Engineer: The target is a bacterial plasmid stabilization system protein, or possibly one domain of it: MKIVLSNRAIDALTNSPPSTQRAFEKQLRFLAHNLHHPSLRAKKYRETEELWQARVNRNWRFYFKIVGDAYIITDVIAHPK

The starting binder is a nanobody: QVQLVESGGGLVQPGGSLRLSCAASGFSSETFARRNLGWFRQAPGQGLEAVAAILGSVDPTYYADSVKGRFTISRDNSKNTLYLQMNSLRAEDTAVYYCAAAKGFRIRIFSANSYWGQGTLVTVSS

Predicted structure:
């Protein structure tokens, strides 16, 4: 599977902490090989949009769609706690 | 010391194709495969524009809207080389193309903290 980043995802990652950027790189390694890797906690987020959610770390999530042979990363969003 | 050397530019007709190469050397404690790499271009009288990027590890990609579907970024880690396959070329693609290497996810702002090549000229003209 290929991975493509949206402008919105790139902007969010650029403004995120270095630890979040490194965690995201690790999570993309799991995504590329196994959508069901436990660390991802990947699940459908909005069925009508076929949007998926996965974990970056405790405070961050990323969102993607599956289009053909690619994961399109649409957003990376901080979760306030 | 890090060096980036672009090649593959030239004169091509509209609708044609070119493949740009960027040979990289001098990466110290990190392998080429872990580097975030990108292609930028500057047309005459224009500012620098990000064209495409490929991130380290599992090679997530980014493309400017103006090149989506026509250009493909890739790399060969065994040759420490970054590529840009440019298809369906148009006159507005005429520019000097630069490769850049950065760390992290600063793809849209590589200019501040990136290593840059010397550039290779692409001219699309009848």
């Amino acid at each position: 599977m290929k991975i493509v980043l949206s402008n919105r995802a790139i902007d969010a990652l650029t403004n995120s902490p270095p630890s979040t950027q490194r965690a995201f790189e690790k999570q993309l390694r799991f995504l590329a090989h196994n959508l069901h890797h436990p660390s991802l906690r990947a699940k459908k987020y909005r069925e009508t949009e076929e949007l998926w959610q996965a974990r970056v770390n405790r405070n961050w999530r990323f969102y993607f769609k599956i289009v053909g042979d690619a994961y399109i990363i649409t957003d990376v969003i901080a979760h306030p706690k | 010391q890090v060096q980036l050397v672009e090649s593959g530019g030239g004169l091509v007709q509209p609708g044609g194709s070119l493949r740009l190469s960027c040979a990289a050397s001098g990466f110290s404690s990190e392998t080429f495969a872990r580097r975030n790499l990108g292609w930028f271009r500057q047309a005459p009288g224009q500012g620098l524009e990000a064209v495409a990027a490929i991130l380290g590890s599992v090679d997530p990609t980014y493309y400017a809207d103006s090149v989506k579907g026509r250009f493909t970024i890739s790399r060969d880690n065994s040759k420490n080389t970054l590529y840009l396959q440019m298809n369906s070329l148009r006159a507005e693609d005429t520019a000097v193309y630069y490769c850049a290497a950065a760390k992290g996810f600063r793809i849209r702002i590589f200019s501040a903290n990136s290593y840059w090549g010397q550039g290779t000229l692409v001219t699309v003209s009848s």

How does it sit on the target?

Analyst: Numbering each chain sequentially, rather than by an antibody scheme, CDR2 lies along the target's strand at Ile3 to Leu5 and reaches its helical residues Leu28, Arg29 and Ala32. CDR3 covers a helical surface including target Ile10, Asp11, Leu13 and Glu25. All structures and binding changes here are computed, reflecting how a model judges each variant's interface, and none is measured.

Engineer: True or false: with Val58Met, the nanobody no longer binds as well as the starting design.

Analyst: True, it is predicted to bind less well. Val58 in CDR2 rests against target Leu28, Arg29 and Ala32, while the methionine variant has no reliable pose. The longer side chain may fit poorly against that helix, and valine stays.

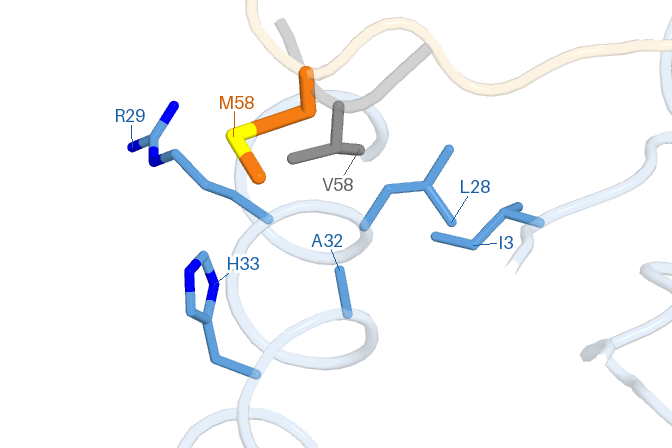
Val58Met, with the old side chain in gray, the new one in orange, and target residues including Leu28, Arg29 and Ala32 in blue. Throughout, dashed lines are the polar contacts of just the one model drawn; only those that persist from model to model count as bonds in the text.

Engineer: Does Phe105Glu do anything to binding at all?

Analyst: Yes, it greatly weakens predicted binding. Phe105 in CDR3 nestles among target Leu13, Gln21, Phe24 and Glu25, and the variant cannot be placed with confidence. Glutamate probably gives up nonpolar packing while bringing a negative charge near the target's Glu25.

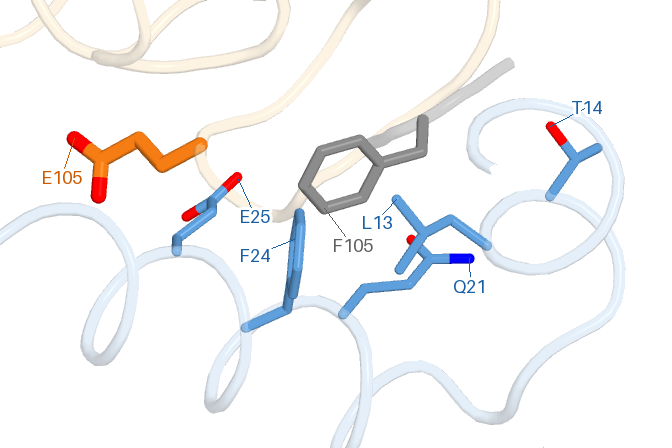
Phe105Glu overlaid on the earlier pose, among target Leu13, Gln21, Phe24 and Glu25.

Engineer: Does Leu55Phe give the target a stronger partner than the starting design?

Analyst: Yes, a far stronger one in the prediction, and it becomes the current lead. Leu55 in CDR2 touches only target Leu5, whereas phenylalanine reaches Ile10 too. The ring plausibly fills the hydrophobic space between strand and helix. Binder Ser57 also gains a hydrogen bond to target Arg29.

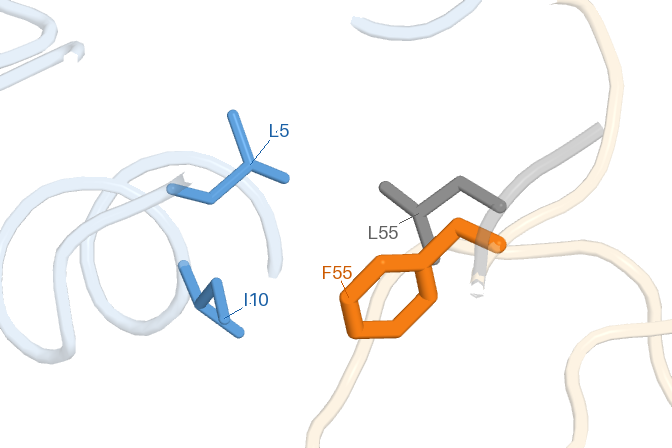
Leu55Phe beside target Leu5 and Ile10.

Engineer: True or false: with Ile109Arg, the binder falls short of the current lead.

Analyst: True, modelled binding is weaker. Ile109 in CDR3 leans on target Ile10, while arginine only grazes target Thr14 and Asn15. Binder Phe105 gains contact with target Phe24 and Glu25, but that apparently does not repay the lost hydrophobic contact.

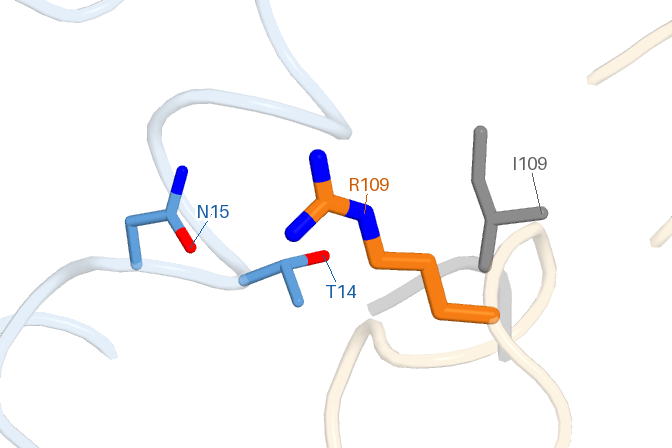
Ile109Arg near target Thr14 and Asn15, with the old binder overlaid on the new pose.

Engineer: Does Pro60Tyr affect binding?

Analyst: Yes, it is predicted to weaken it sharply. Pro60 in CDR2 tucks against target Ile3, Leu5 and Leu28, and no dependable pose emerges with tyrosine. A site that suits a compact ring may have no room for a large aromatic one.

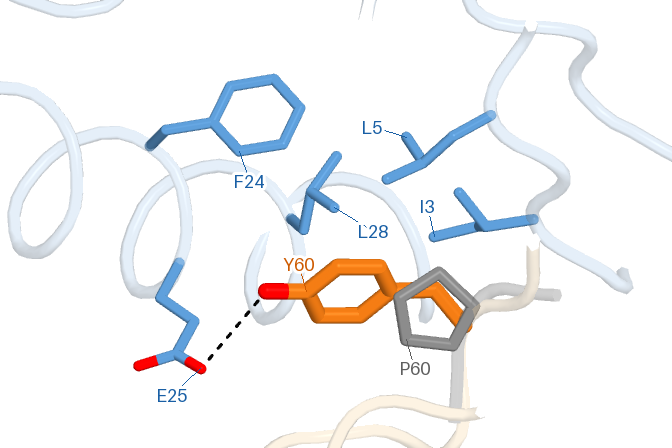
Pro60Tyr with target Ile3, Leu5 and Leu28.

Engineer: Could you check whether Ile109Leu gives the target a stronger partner?

Analyst: It does, by the prediction, so it joins Phe55 in the current lead. Both side chains touch target Ile10, so the contacts do not explain the gain.

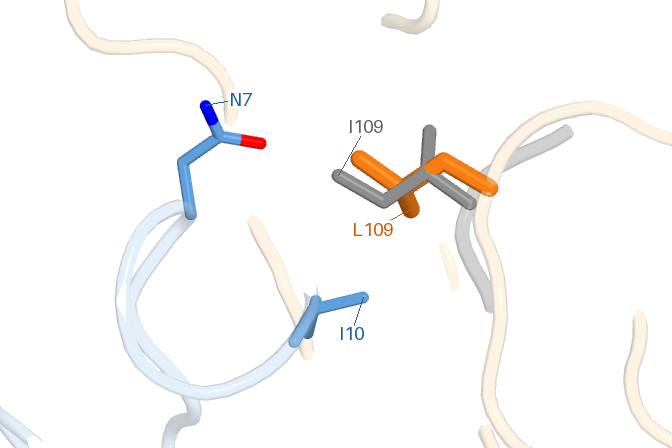
Ile109Leu beside target Asn7 and Ile10.

Engineer: True or false: with Ile107Thr, the binder no longer holds the target as well.

Analyst: True, expected binding is far weaker. In the current lead, Ile107 of CDR3 lies against target Ile10 and Leu13 and has a backbone hydrogen bond with target Thr14. The variant has no trustworthy pose. Threonine is smaller and polar, which likely suits this greasy patch poorly.

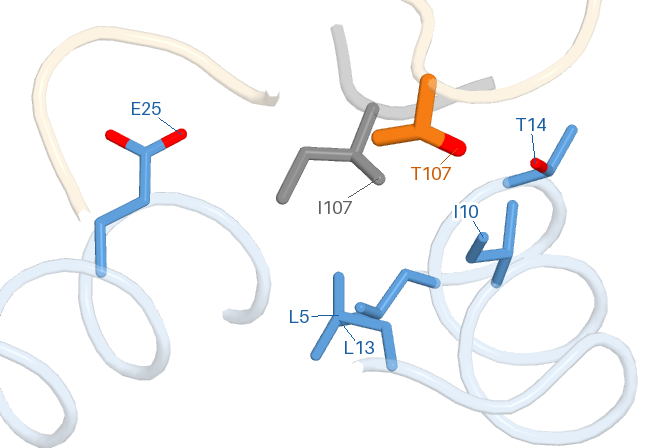
Ile107Thr overlaid on the earlier pose, near target Ile10, Leu13 and Thr14.

Engineer: Do Ser57Asp and Pro60Phe together do anything to binding?

Analyst: Yes, they weaken computed binding greatly. Binder Ser57 hydrogen bonds to target Arg29, and binder Pro60 meets target Ile3, Leu5 and Leu28, but the variant's placement is uncertain. The Pro60Tyr result makes the aromatic ring a suspect, though this round cannot separate the mutations.

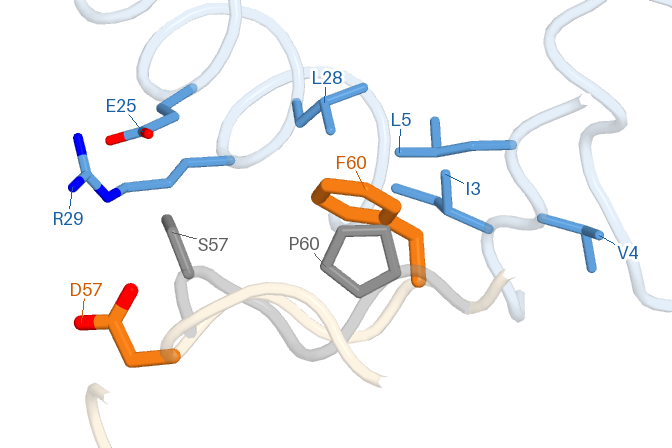
Ser57Asp and Pro60Phe overlaid on the earlier pose, with target Ile3, Leu5, Leu28 and Arg29.

Engineer: Does Ile107Ala make a stronger partner than the current lead?

Analyst: No, a much weaker one is predicted, with no settled pose. Alanine is nonpolar but presumably too short to reach target Ile10 and Leu13 as isoleucine does, which suggests that size matters here.

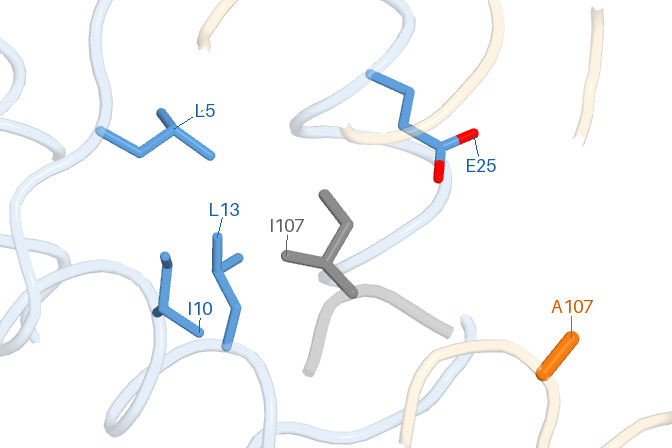
Ile107Ala overlaid on the earlier pose, near target Leu5, Ile10 and Leu13.

Engineer: True or false: with Ile107Val, the nanobody binds less well.

Analyst: True, far less well in the model. Valine keeps target Ile10 but loses Leu13 and the backbone bond with Thr14. Next door, binder Arg106 loses its hold on target Thr14, Ser16 and Gln21. Binder Val58, Tyr62 and Phe105 gain contacts, yet removing one carbon seems enough to unsettle this stretch of CDR3.

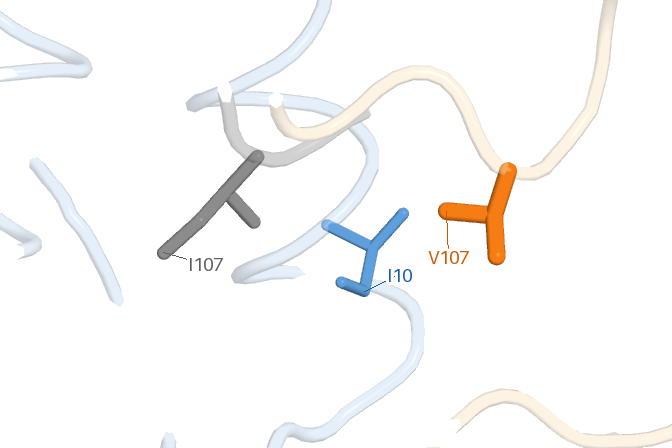
Ile107Val beside target Ile10, with the old binder overlaid on the new pose.

Engineer: Does Ala102Pro change binding at all?

Analyst: Yes, it strengthens predicted binding and is carried forward. Neither residue steadily touches the target, so proline may act by shaping CDR3. Binder Ser57 and Val58 gain packing with target Arg29 and Ala32 respectively, and binder Tyr62 gains a hydrogen bond to target Asn7. Meanwhile, binder Arg106 lets go of target Gln21, and binder Ile107 of target Leu13 and Thr14.

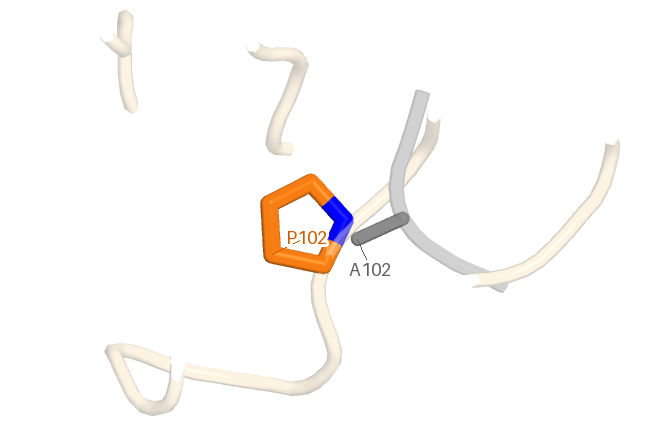
Ala102Pro, with no target residue close enough to be drawn.

Engineer: Does Thr61Tyr give the target a stronger partner?

Analyst: No, a far weaker one, as modelled. Either residue pairs its backbone with target Ile3 and Leu5, and the only loss is binder Ser57's packing against target Arg29. The contacts leave so large a drop unexplained.

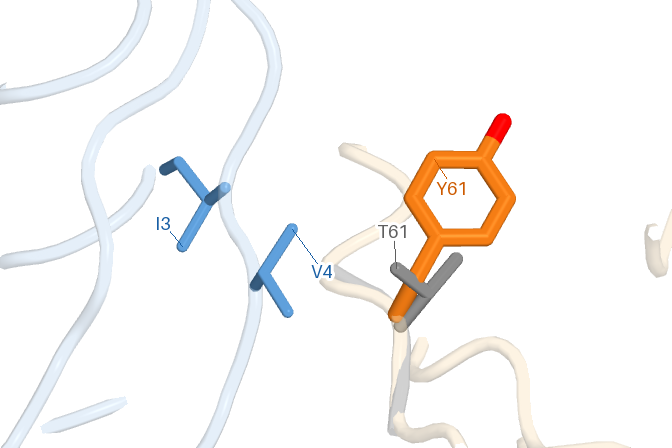
Thr61Tyr alongside target Ile3 and Val4.

Engineer: True or false: with Pro102 now in the binder, Ile107Val binds less well than the current lead.

Analyst: True, predicted binding again falls steeply, this time without a credible pose. Ile107 now touches only target Ile10, so a short list of contacts need not mean that a residue is easy to replace.

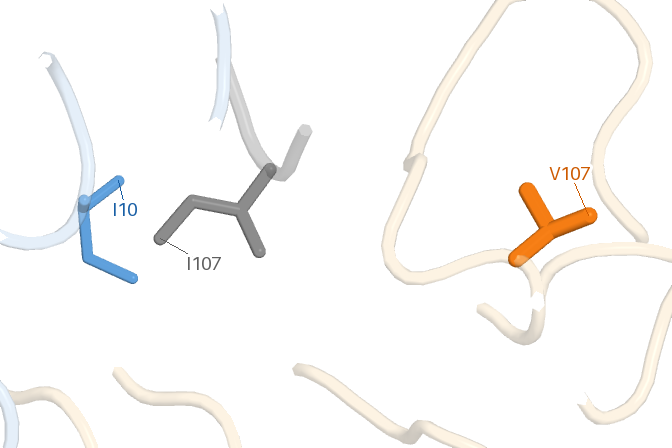
Ile107Val overlaid on the earlier pose, beside target Ile10.

Engineer: Does Arg106Lys do anything to binding?

Analyst: Yes, it weakens it in the prediction. Binder Arg106 rests on target Thr14 and hydrogen bonds to the target backbone at Thr14 and Ser16, while lysine merely brushes Thr14. The charge is unchanged, so arginine's broad, multi-donor tip is probably what is missed.

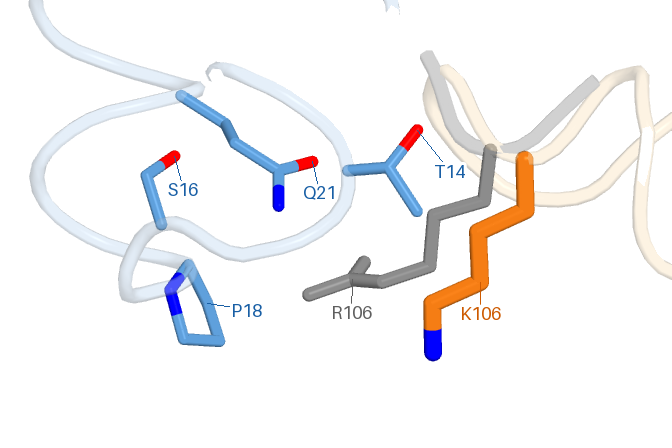
Arg106Lys near target Thr14, Ser16, Pro18 and Gln21.

Engineer: Could you check whether Arg108Tyr with Leu109Ile makes a stronger partner?

Analyst: The pair is predicted to make a far weaker one, with no reliable placement. Binder Arg108 has a salt bridge to target Asp11 and a hydrogen bond to target Asn7, while binder Leu109 now touches target Thr14. Tyrosine cannot form that bridge, and isoleucine reverses an earlier gain, so both may contribute.

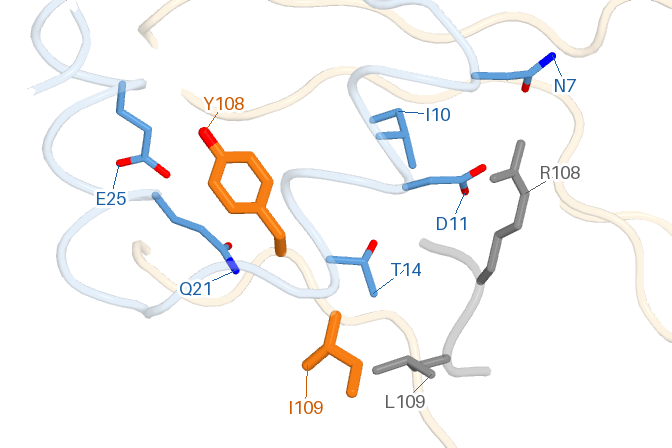
Arg108Tyr and Leu109Ile overlaid on the earlier pose, with target Asn7, Ile10, Asp11 and Thr14.

Engineer: True or false: with Ala112Ser, the binder no longer matches the current lead.

Analyst: False; it is expected to bind about as well. Neither residue at this CDR3 position makes lasting contact with the target, which fits a neutral result. The current lead keeps alanine.

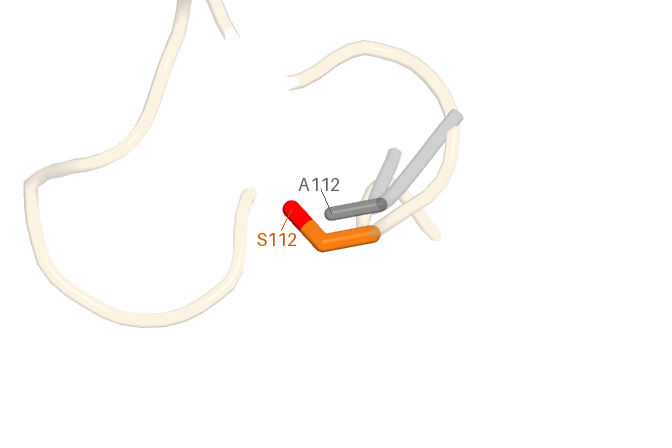
Ala112Ser, with no target residue near enough to show.

Engineer: Does Arg108Leu affect binding?

Analyst: Yes, computed binding is much weaker, and the pose becomes uncertain. Leucine can offer neither the salt bridge to target Asp11 nor the side-chain hydrogen bond to target Asn7. As a single mutation, it is clearer evidence that this polar spot favors arginine.

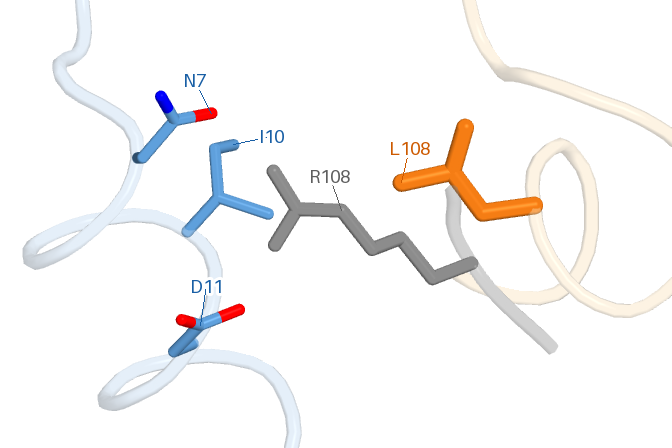
Arg108Leu overlaid on the earlier pose, near target Asn7, Ile10 and Asp11.

Engineer: Do Phe105Tyr and Leu109Arg together give the target a stronger partner?

Analyst: Yes, a stronger one is predicted, and both enter the current lead. Tyr105 keeps most of phenylalanine's packing and adds a hydrogen bond to target Glu25, though it loses target Phe24 and a backbone bond with Gln21. Arg109 gives up leucine's contact with target Thr14 and finds no steady replacement. Elsewhere, binder Arg108 gains packing against target Ile10 and Asp11, while binder Ser57 loses packing with target Arg29 and binder Arg106 its bond to target Thr14. The new hydroxyl is a tempting explanation, especially as arginine at 109 does worse in an earlier round, but no variant isolates it.

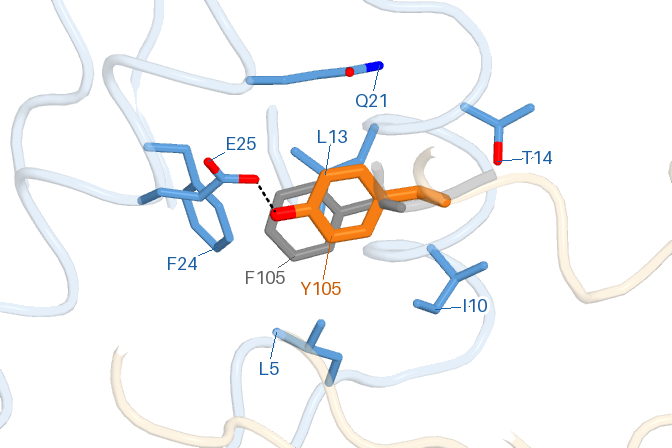
Phe105Tyr among target Leu5, Leu13, Gln21, Phe24 and Glu25.

Engineer: True or false: with Tyr105Val, the nanobody no longer binds as well.

Analyst: True, modelled binding is far weaker, so tyrosine stays. Valine retains target Leu13 and the backbone bond with Thr14, but loses Leu5, Gln21 and Glu25, presumably for lack of reach. Binder Tyr62 and Arg108 also lose packing with target Ser6 and Asn7, respectively.

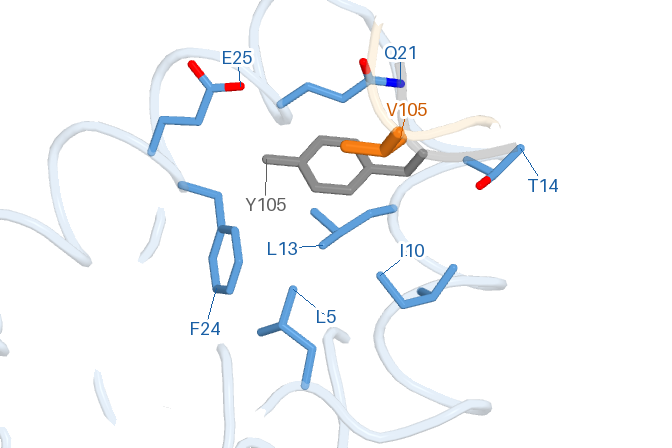
Tyr105Val among target Leu5, Leu13, Thr14, Gln21 and Glu25.

Engineer: Which design is best overall?

Analyst: The one carrying Leu55Phe, Ala102Pro, Phe105Tyr and Ile109Arg relative to the start. Its interface is confidently modelled, and its predicted binding is far better than the starting design's: QVQLVESGGGLVQPGGSLRLSCAASGFSSETFARRNLGWFRQAPGQGLEAVAAIFGSVDPTYYADSVKGRFTISRDNSKNTLYLQMNSLRAEDTAVYYCAAPKGYRIRRFSANSYWGQGTLVTVSS

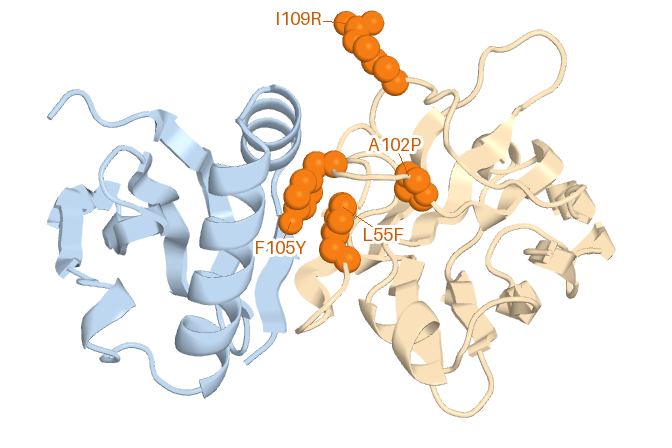
The whole final complex, with the target pale blue, the binder pale orange and the side chains that differ from the start as orange spheres.

Engineer: What does this target want from a binder?

Analyst: In CDR2, the predictions favor backbone pairing between Thr61 and the target's strand, Phe55 spanning target Leu5 and Ile10, and compact nonpolar residues at 58 and 60. Binder Ser57 and Tyr62 add hydrogen bonds to target Arg29 and Asn7.

In CDR3, they favor an aromatic ring at 105, isoleucine at 107 against target Ile10, arginine at 106 beside target Thr14, and arginine at 108 paired with target Asp11. Proline at 102 appears to help indirectly. At 109, leucine is favored as a single change, and arginine only in company with Tyr105.

The changes to avoid in the binder, on these predictions, are bulkier residues at 58, 60 or 61, a small or acidic one at 105, lysine at 106, anything smaller than isoleucine at 107, and loss of the positive charge at 108.